Fitting a nanobody to a helical surface of Selsp_1448

A surface that mixes oily and charged side chains poses a double problem. A binder gains by covering the oily groups, but pays for every charge it pulls out of water without supplying a partner. The site considered here, on the UPF0122 protein Selsp_1448 from Selenomonadaceae, was of this kind, with leucines and phenylalanines lying among mostly acidic residues on helices and a short loop.

Target sequence: MLERLFHLAELFDMYGMLLTEKQRRCLELHLFGDFSLAEVGEAVGVSRQAAYDIIHRSEQALEGYEEKLGLLRRLAKEHEELAAIGEAIRKLRTEENDAAIEAVLQRISRLLGAQREVQHDF

Starting nanobody: QLQLVESGGGLVQAGGSMRLSCAASGTVSPYWMGWHRQAPGKQRELVAKIYEEVAAYDDSVKGRFTISRDNTKNTVYLQMNSLKVEDTAVYYCAASHYRLGGETYWGQGTQVTVSS

This is the structural model for those sequences.
């Protein structure tokens, strides 16, 4: 339940601009606004059943985009690899290489931050 | 992390008006914001909520209360008109964002007392 909402929210952040305006609005109100289907229908000017159908199809469209493009999966894999590299580099730190290690860790940190900005900018 | 600070409560005569404010601060802007209230001996109940200029209201306040939001300040407002004694309650600001674990965050509450 909470895991499903997180998944849909990540998909929406990544692919939401590929949905029609009506699809985006219905999905946003229901998922992020916590509006009931009746309230969504009233806001968008459709029936409760139409709001349900639009939301359901919009969720399917988002899943389909990830199936074809794999951008979320790729970002998650890259984030995990960068984090692991950072931990491995930290274990190599000595007094002699401290400055070099810190420089590398700062670059890794910037890359991890850039990935977070991409996910949040949607 | 998200913090909510309410203001604007107090004592008002029945038929009067009052405006509540709630400012959100933290690492992300909340998706929806809203107001709940809790009268003595009762459960906390939804009053109004808003997302991107779309609002929903409890039936007991429709036509009397108006919720609005200034996204540049992450601040939500509740304009309460034609106040009734039964509107007396502690009013809590509420907000949520899925990146905050989907949990609802609450302010400390502000007392609204409507006297006849």

All structures and outcomes below were computed rather than measured, and real binding may differ.

At the start, the binder's CDR2 laid Y51, V54 and A56 along the target between E28 and E39, while its K49 and E52 formed salt bridges with target E39 and R25, respectively. In CDR1, Y31 and W32 covered target F32 through D34. In CDR3, Y98 reached target A9, D13 and F32, and R99 reached target H120. Each step altered the incumbent, the best design so far, and was judged against it.

Step 1 was Y51->H, at a tyrosine that rested against target E28, F32 and G33. The prediction: a worse binder. The variant could not be placed on the target with confidence, so its contacts were unknown. The smaller, more polar ring may have covered this patch less well.

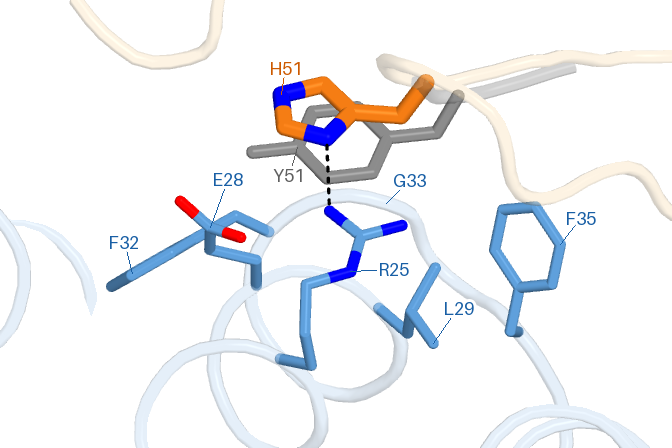
Y51->H near target E28, F32 and G33, with the old side chain gray, the new one orange and target residues blue. Here and below, any dashes link polar atoms that lie close in one sampled model; only those that persist from model to model count as bonds in the text.

Step 2 was Y51->Q/A55->V/G101->Y/G102->A. Besides replacing the same tyrosine, it enlarged an alanine that grazed target F35 and two CDR3 glycines that grazed target L2. With these changes in the binder, predicted affinity fell. No reliable complex emerged, and the loss could not be assigned to any one change.

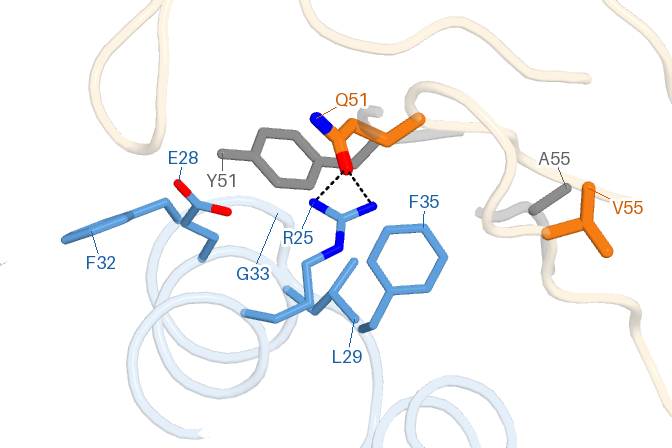
Y51->Q/A55->V near target E28, F32 and F35.

Step 3 evaluated Y51->K, putting a positive charge where the ring had met target E28, F32 and G33. It hurt predicted binding and left the binder's position uncertain. Any attraction to target E28 apparently failed to make up for losing a broad aromatic face.

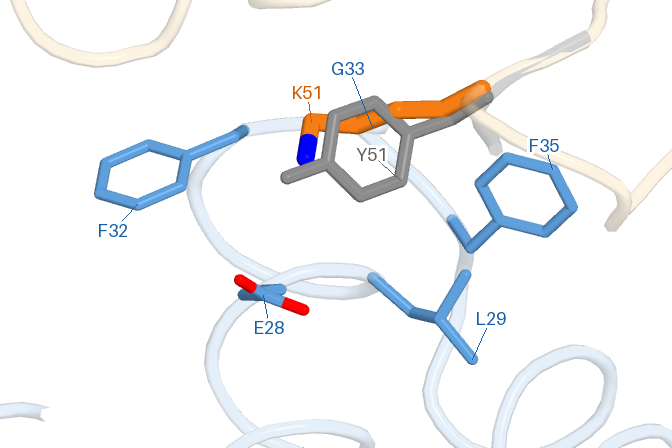
Y51->K, overlaid on the earlier design's pose, near target E28, F32 and G33.

Step 4, Y31->L/Y51->S, replaced two rings that both leaned on target F32. The computed result was a weaker binder with no dependable placement. Reduced cover of that phenylalanine was a plausible cause, although the two changes were not separated.

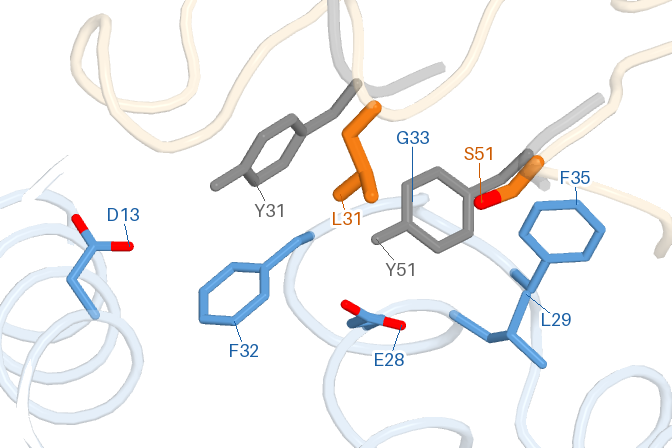
Y31->L/Y51->S near target E28, F32 and G33.

Step 5 was Y51->W/E52->Q/V54->P/R99->F. Beyond the tyrosine's patch, it involved the salt bridge to target R25, the valine against target L29 and F35, and the arginine against target H120. When these changes went in, expected affinity dropped. The complex was too uncertain to show whether the larger ring, the rigid proline or another change was responsible.

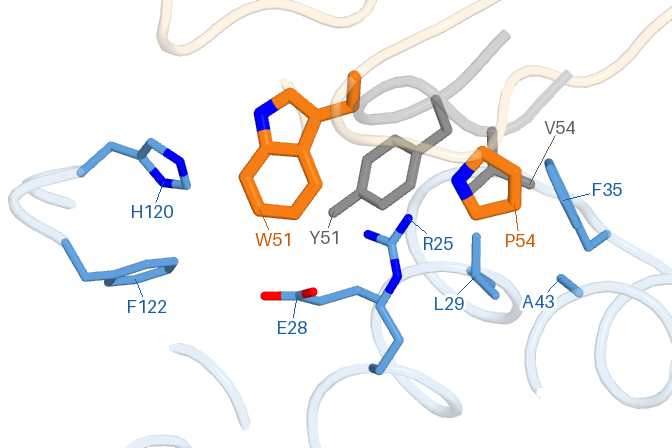
Y51->W/V54->P near target E28, L29, F35 and A43.

Step 6 tested Y51->E alone, again at the contact with target E28, F32 and G33. It harmed modelled binding and gave no trustworthy structure. Repulsion from target E28 may have contributed, but histidine and lysine had also lost ground, so the missing tyrosine packing was the simpler explanation.

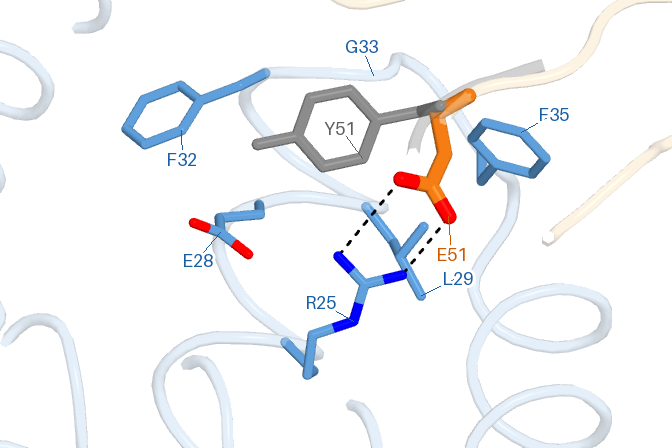
Y51->E near target E28, F32 and G33.

Step 7 was A56->K, at an alanine lying against target F35 and E39. The prediction: a better binder, which became the incumbent. The lysine kept both contacts and formed a salt bridge with target E39. Binder K49 left that glutamate, pairing with target D34 and adding a hydrogen bond to the backbone of target G33, while binder V54 reached target A43. The gain probably came from giving each of the two acids its own lysine.

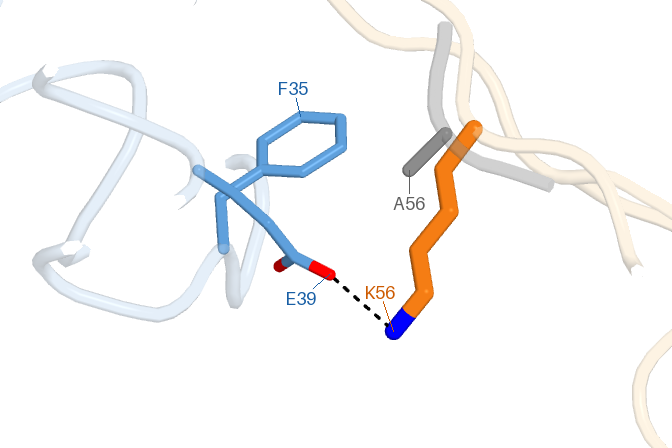
A56->K beside target F35 and E39.

Step 8 was V28->F, at a CDR1 position with no lasting target contact. With phenylalanine there, predicted affinity fell. The ring found no steady partner either. Binder H97 gained contact with target F122, but binder Y98 lost its hydrogen bond to target D13, suggesting an indirect cost.

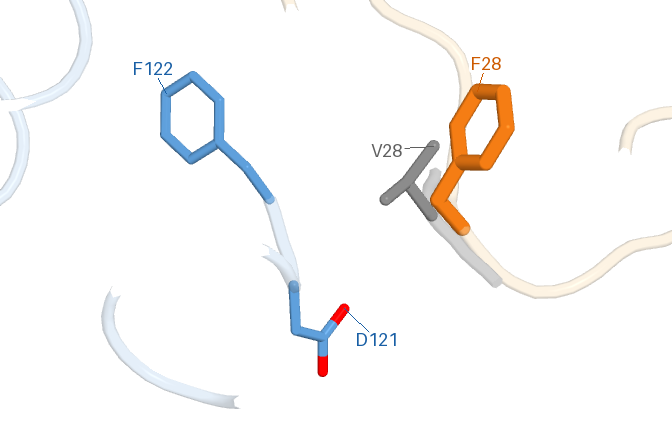
V28->F with target D121 and F122.

Step 9 evaluated G26->A/Y31->Q/Y51->E/E52->G. The glycine had no regular partner, Y31 touched target F32, Y51 covered target E28, L29, F32 and G33, and the backbone of E52 bonded to target R25. The set hurt predicted binding. Binder Q31 still touched target F32, but A26 and G52 held nothing, and E51, though against target L29 and F35, sat near the like charge of target E28. That repulsion and the loss of the bridge from binder K49 to target D34 may both have counted.

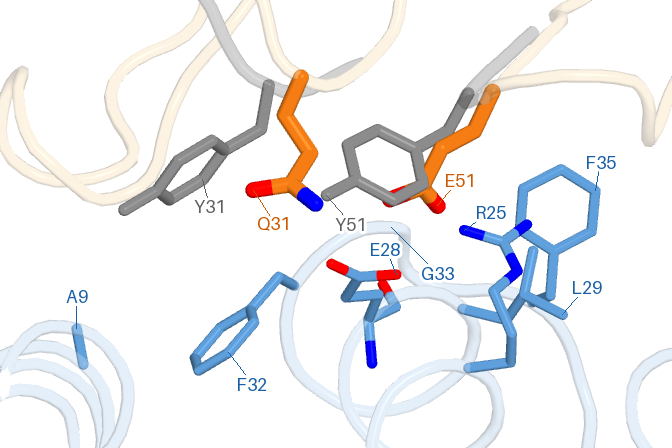
Y31->Q/Y51->E near target E28, L29, F32 and F35.

Step 10 was K49->T. The lysine had bonded to the backbone of target G33 and D34, paired with the charge of D34 and lain against target F35. The modelled outcome was a far worse binder that could not be reliably positioned. Threonine, short and neutral, presumably could not reproduce this hold on the target loop.

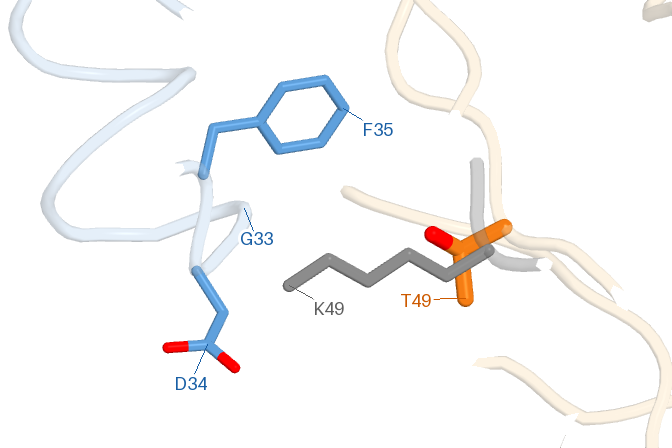
K49->T beside target G33, D34 and F35.

Step 11, Y98->F, removed the hydroxyl from a residue that touched target F6 and A9 and hydrogen-bonded to target D13. Once it was made, computed affinity declined. The ring settled against target L5 and A9, and binder R99 met target H120. The likely cost was leaving target D13 without its hydrogen-bond donor.

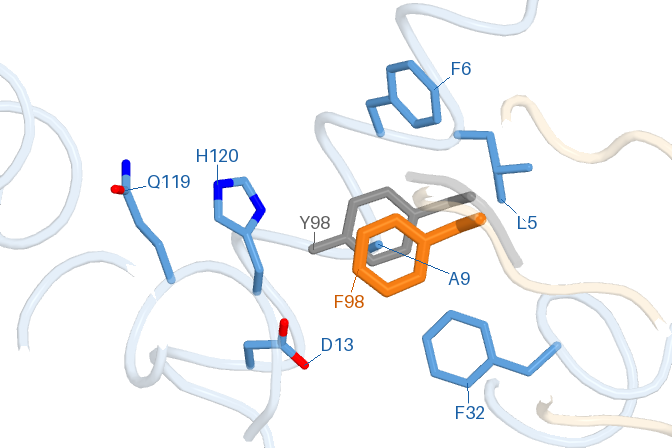
Y98->F near target L5, F6, A9 and D13.

Step 12 tested G26->L/Y51->F/E52->Y/Y98->D, altering the unengaged glycine, the ring over target E28 through G33, the contact with target R25 and the partner of target D13. It hurt predicted binding severely. The binder shifted, with F51 exchanging target F32 for F35, Y52 bonding to target E28, and L26 and D98 holding nothing. Binder R99 and L100 found new packing, but Y31, W32 and K49 each lost a contact. An acid in place of the donor to target D13 was a reasonable suspect, though it was not tested alone.

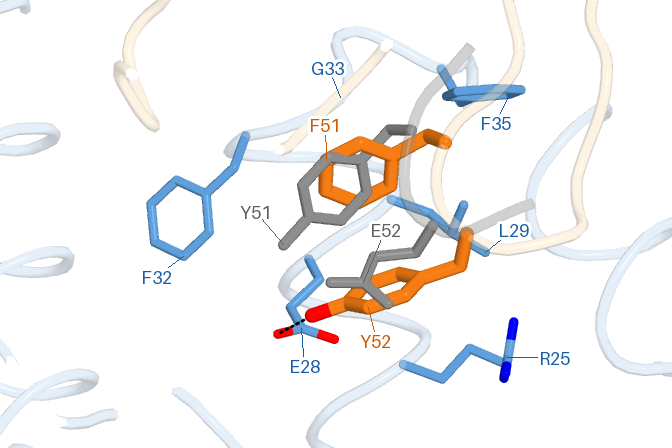
Y51->F/E52->Y near target R25, E28, L29 and F35.

Step 13 was R99->Q, at an arginine that now hydrogen-bonded to the side chain and backbone of target Q119. The prediction: essentially no change in binding, so the incumbent stayed. Glutamine only brushed target Q119 and H120, which suggested that those bonds had been worth little.

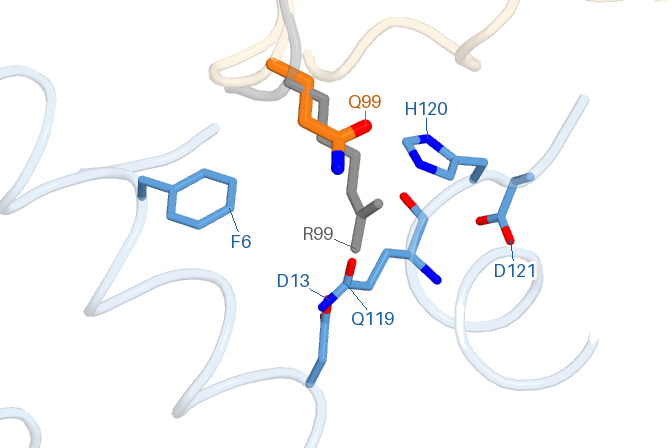
R99->Q near target Q119 and H120.

Step 14, Y31->D/R99->K, changed a ring on target F32 and the same arginine at target Q119. With this pair in the binder, predicted affinity rose, and both changes were carried forward. Binder D31 still touched target F32, K99 merely skimmed target F6 and Q119, and Y51 extended to target F35. These contacts did not clearly explain the gain.

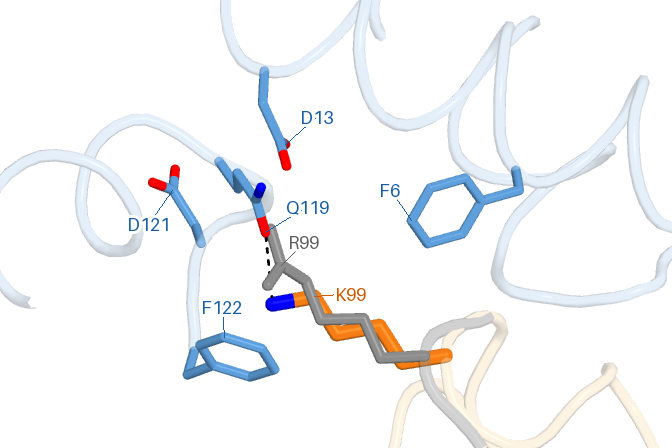
R99->K near target F6, D13 and Q119.

Step 15 evaluated E52->Q/H97->S. The glutamate bridged to target R25 but lay near the like charge of target E28, and the histidine had no steady partner. The pair neither helped nor hurt predicted binding and was not kept. Binder Q52 hydrogen-bonded to target R25, S97 remained unengaged, and Y98 left target F6. Losing an attraction and a repulsion together may have balanced out.

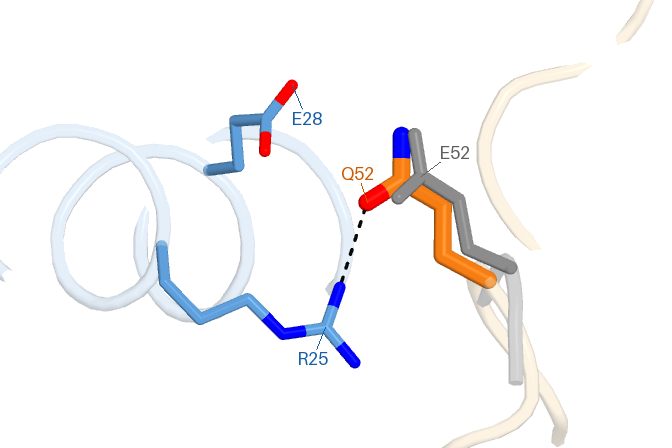
E52->Q beside target R25 and E28.

Step 16 was D31->I/K56->D, at the aspartate touching target F32 and the lysine lying on target F35 and paired with target E39. The computed result was a far weaker binder with no credible placement. The charge reversal, which would set an acid against target E39, was the likelier cause, though the isoleucine could not be excluded.

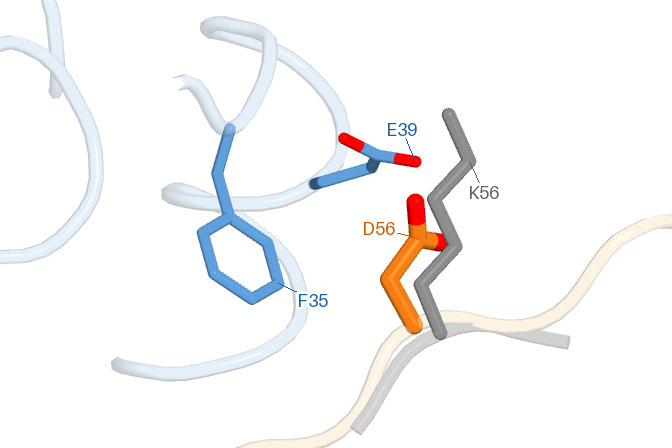
K56->D beside target F35 and E39.

Step 17 was E52->L/H97->N/Y98->I/K99->R. Binder E52 lay by target R25 and E28, H97 was unengaged, Y98 covered target L5, F6, A9 and F32 while bonding to target D13, and K99 skimmed target F6 and Q119. When all four went in, expected affinity rose, giving a new incumbent. Binder L52 lay against target E28 and L29, N97 stayed free, and I98 met target L5 and F32. The restored R99 formed a salt bridge with target D13 and rested on target F32 and H120. Arginine plausibly took over the tyrosine's polar role while leucine replaced a charge conflict with packing, but no single change could be credited.

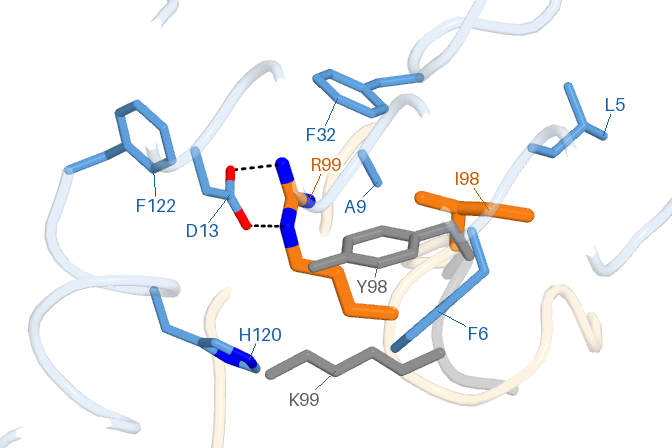
Y98->I/K99->R near target L5, D13, F32 and H120.

Step 18 tested K56->N/R99->Q, replacing the partners of target E39 and D13 with neutral amides. It hurt modelled binding greatly. Binder N56 touched target F35 and E39 without a salt bridge, and K49 returned to target E39, giving up its bond to target G33. Binder Q99 only grazed target F6 and H120. The same glutamine had been harmless in step 13, when binder Y98 still served target D13, so it may have cost more here, alongside the loss of the lysine.

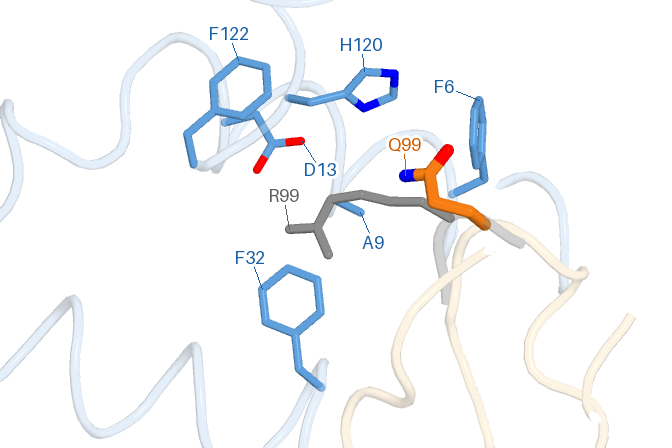
R99->Q near target F6, D13, F32 and H120.

Step 19 was D31->F/K49->Q/I98->L/R99->Q. The lysine held the target loop from G33 to F35, and the other three residues surrounded target F32, with I98 also on target L5 and R99 paired with target D13. With these changes, predicted affinity fell steeply. Binder F31 touched target F32 and F122, and L98 touched target L5 and F6, but Q49 kept only the bond to target G33 and Q99 scarcely reached target H120. The new oily contacts apparently could not replace what the two positive side chains had supplied.

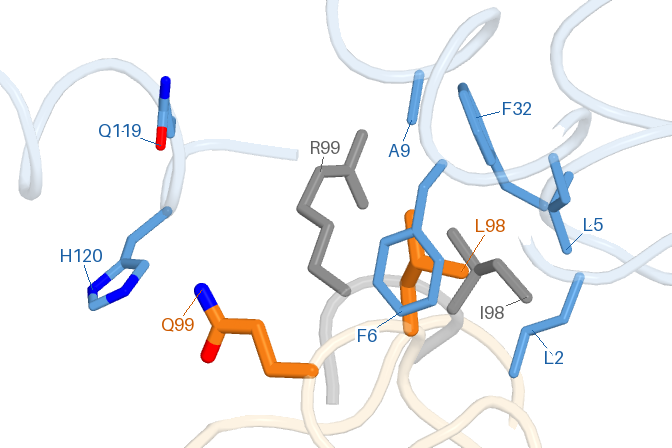
I98->L/R99->Q near target L5, F6, F32 and H120.

The best design overall was that of step 17. It carried Y31->D/E52->L/A56->K/H97->N/Y98->I relative to the start, had a confidently modelled interface, and was predicted to bind far better than the starting nanobody.

Final nanobody: QLQLVESGGGLVQAGGSMRLSCAASGTVSPDWMGWHRQAPGKQRELVAKIYLEVAKYDDSVKGRFTISRDNTKNTVYLQMNSLKVEDTAVYYCAASNIRLGGETYWGQGTQVTVSS

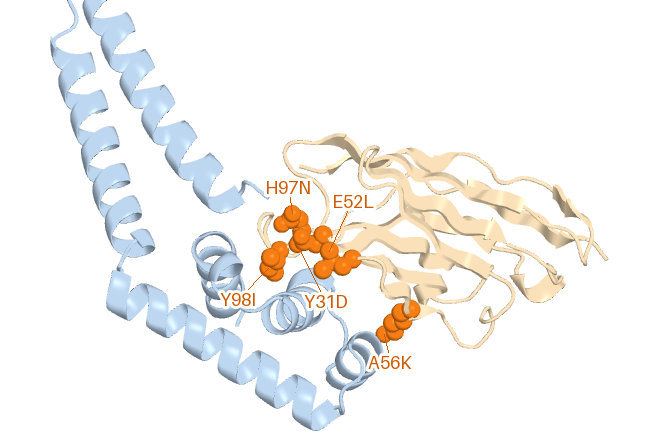
The whole final complex, with the target pale blue, the binder pale orange and the side chains that differ from the start as orange spheres.

The predictions favored a binder that covered the target's oily patch and met the surrounding acids with long, positive side chains. In CDR2, this meant tyrosine at 51 over target E28, L29, F32 and G33, flanked in the best design by aliphatic residues at 52 and 54. It also meant lysine at 49 to hold the backbone of target G33 and D34, and lysine at 56 to pair with target E39. In CDR3, they favored a partner for target D13, either tyrosine at 98 or arginine at 99 beside an isoleucine at 98. Position 31 kept its contact with target F32 without needing a ring. The changes to avoid, by the same predictions, were replacing binder Y51, shortening and neutralizing either lysine, placing an acid opposite target E39 or D13, and leaving target D13 unpartnered.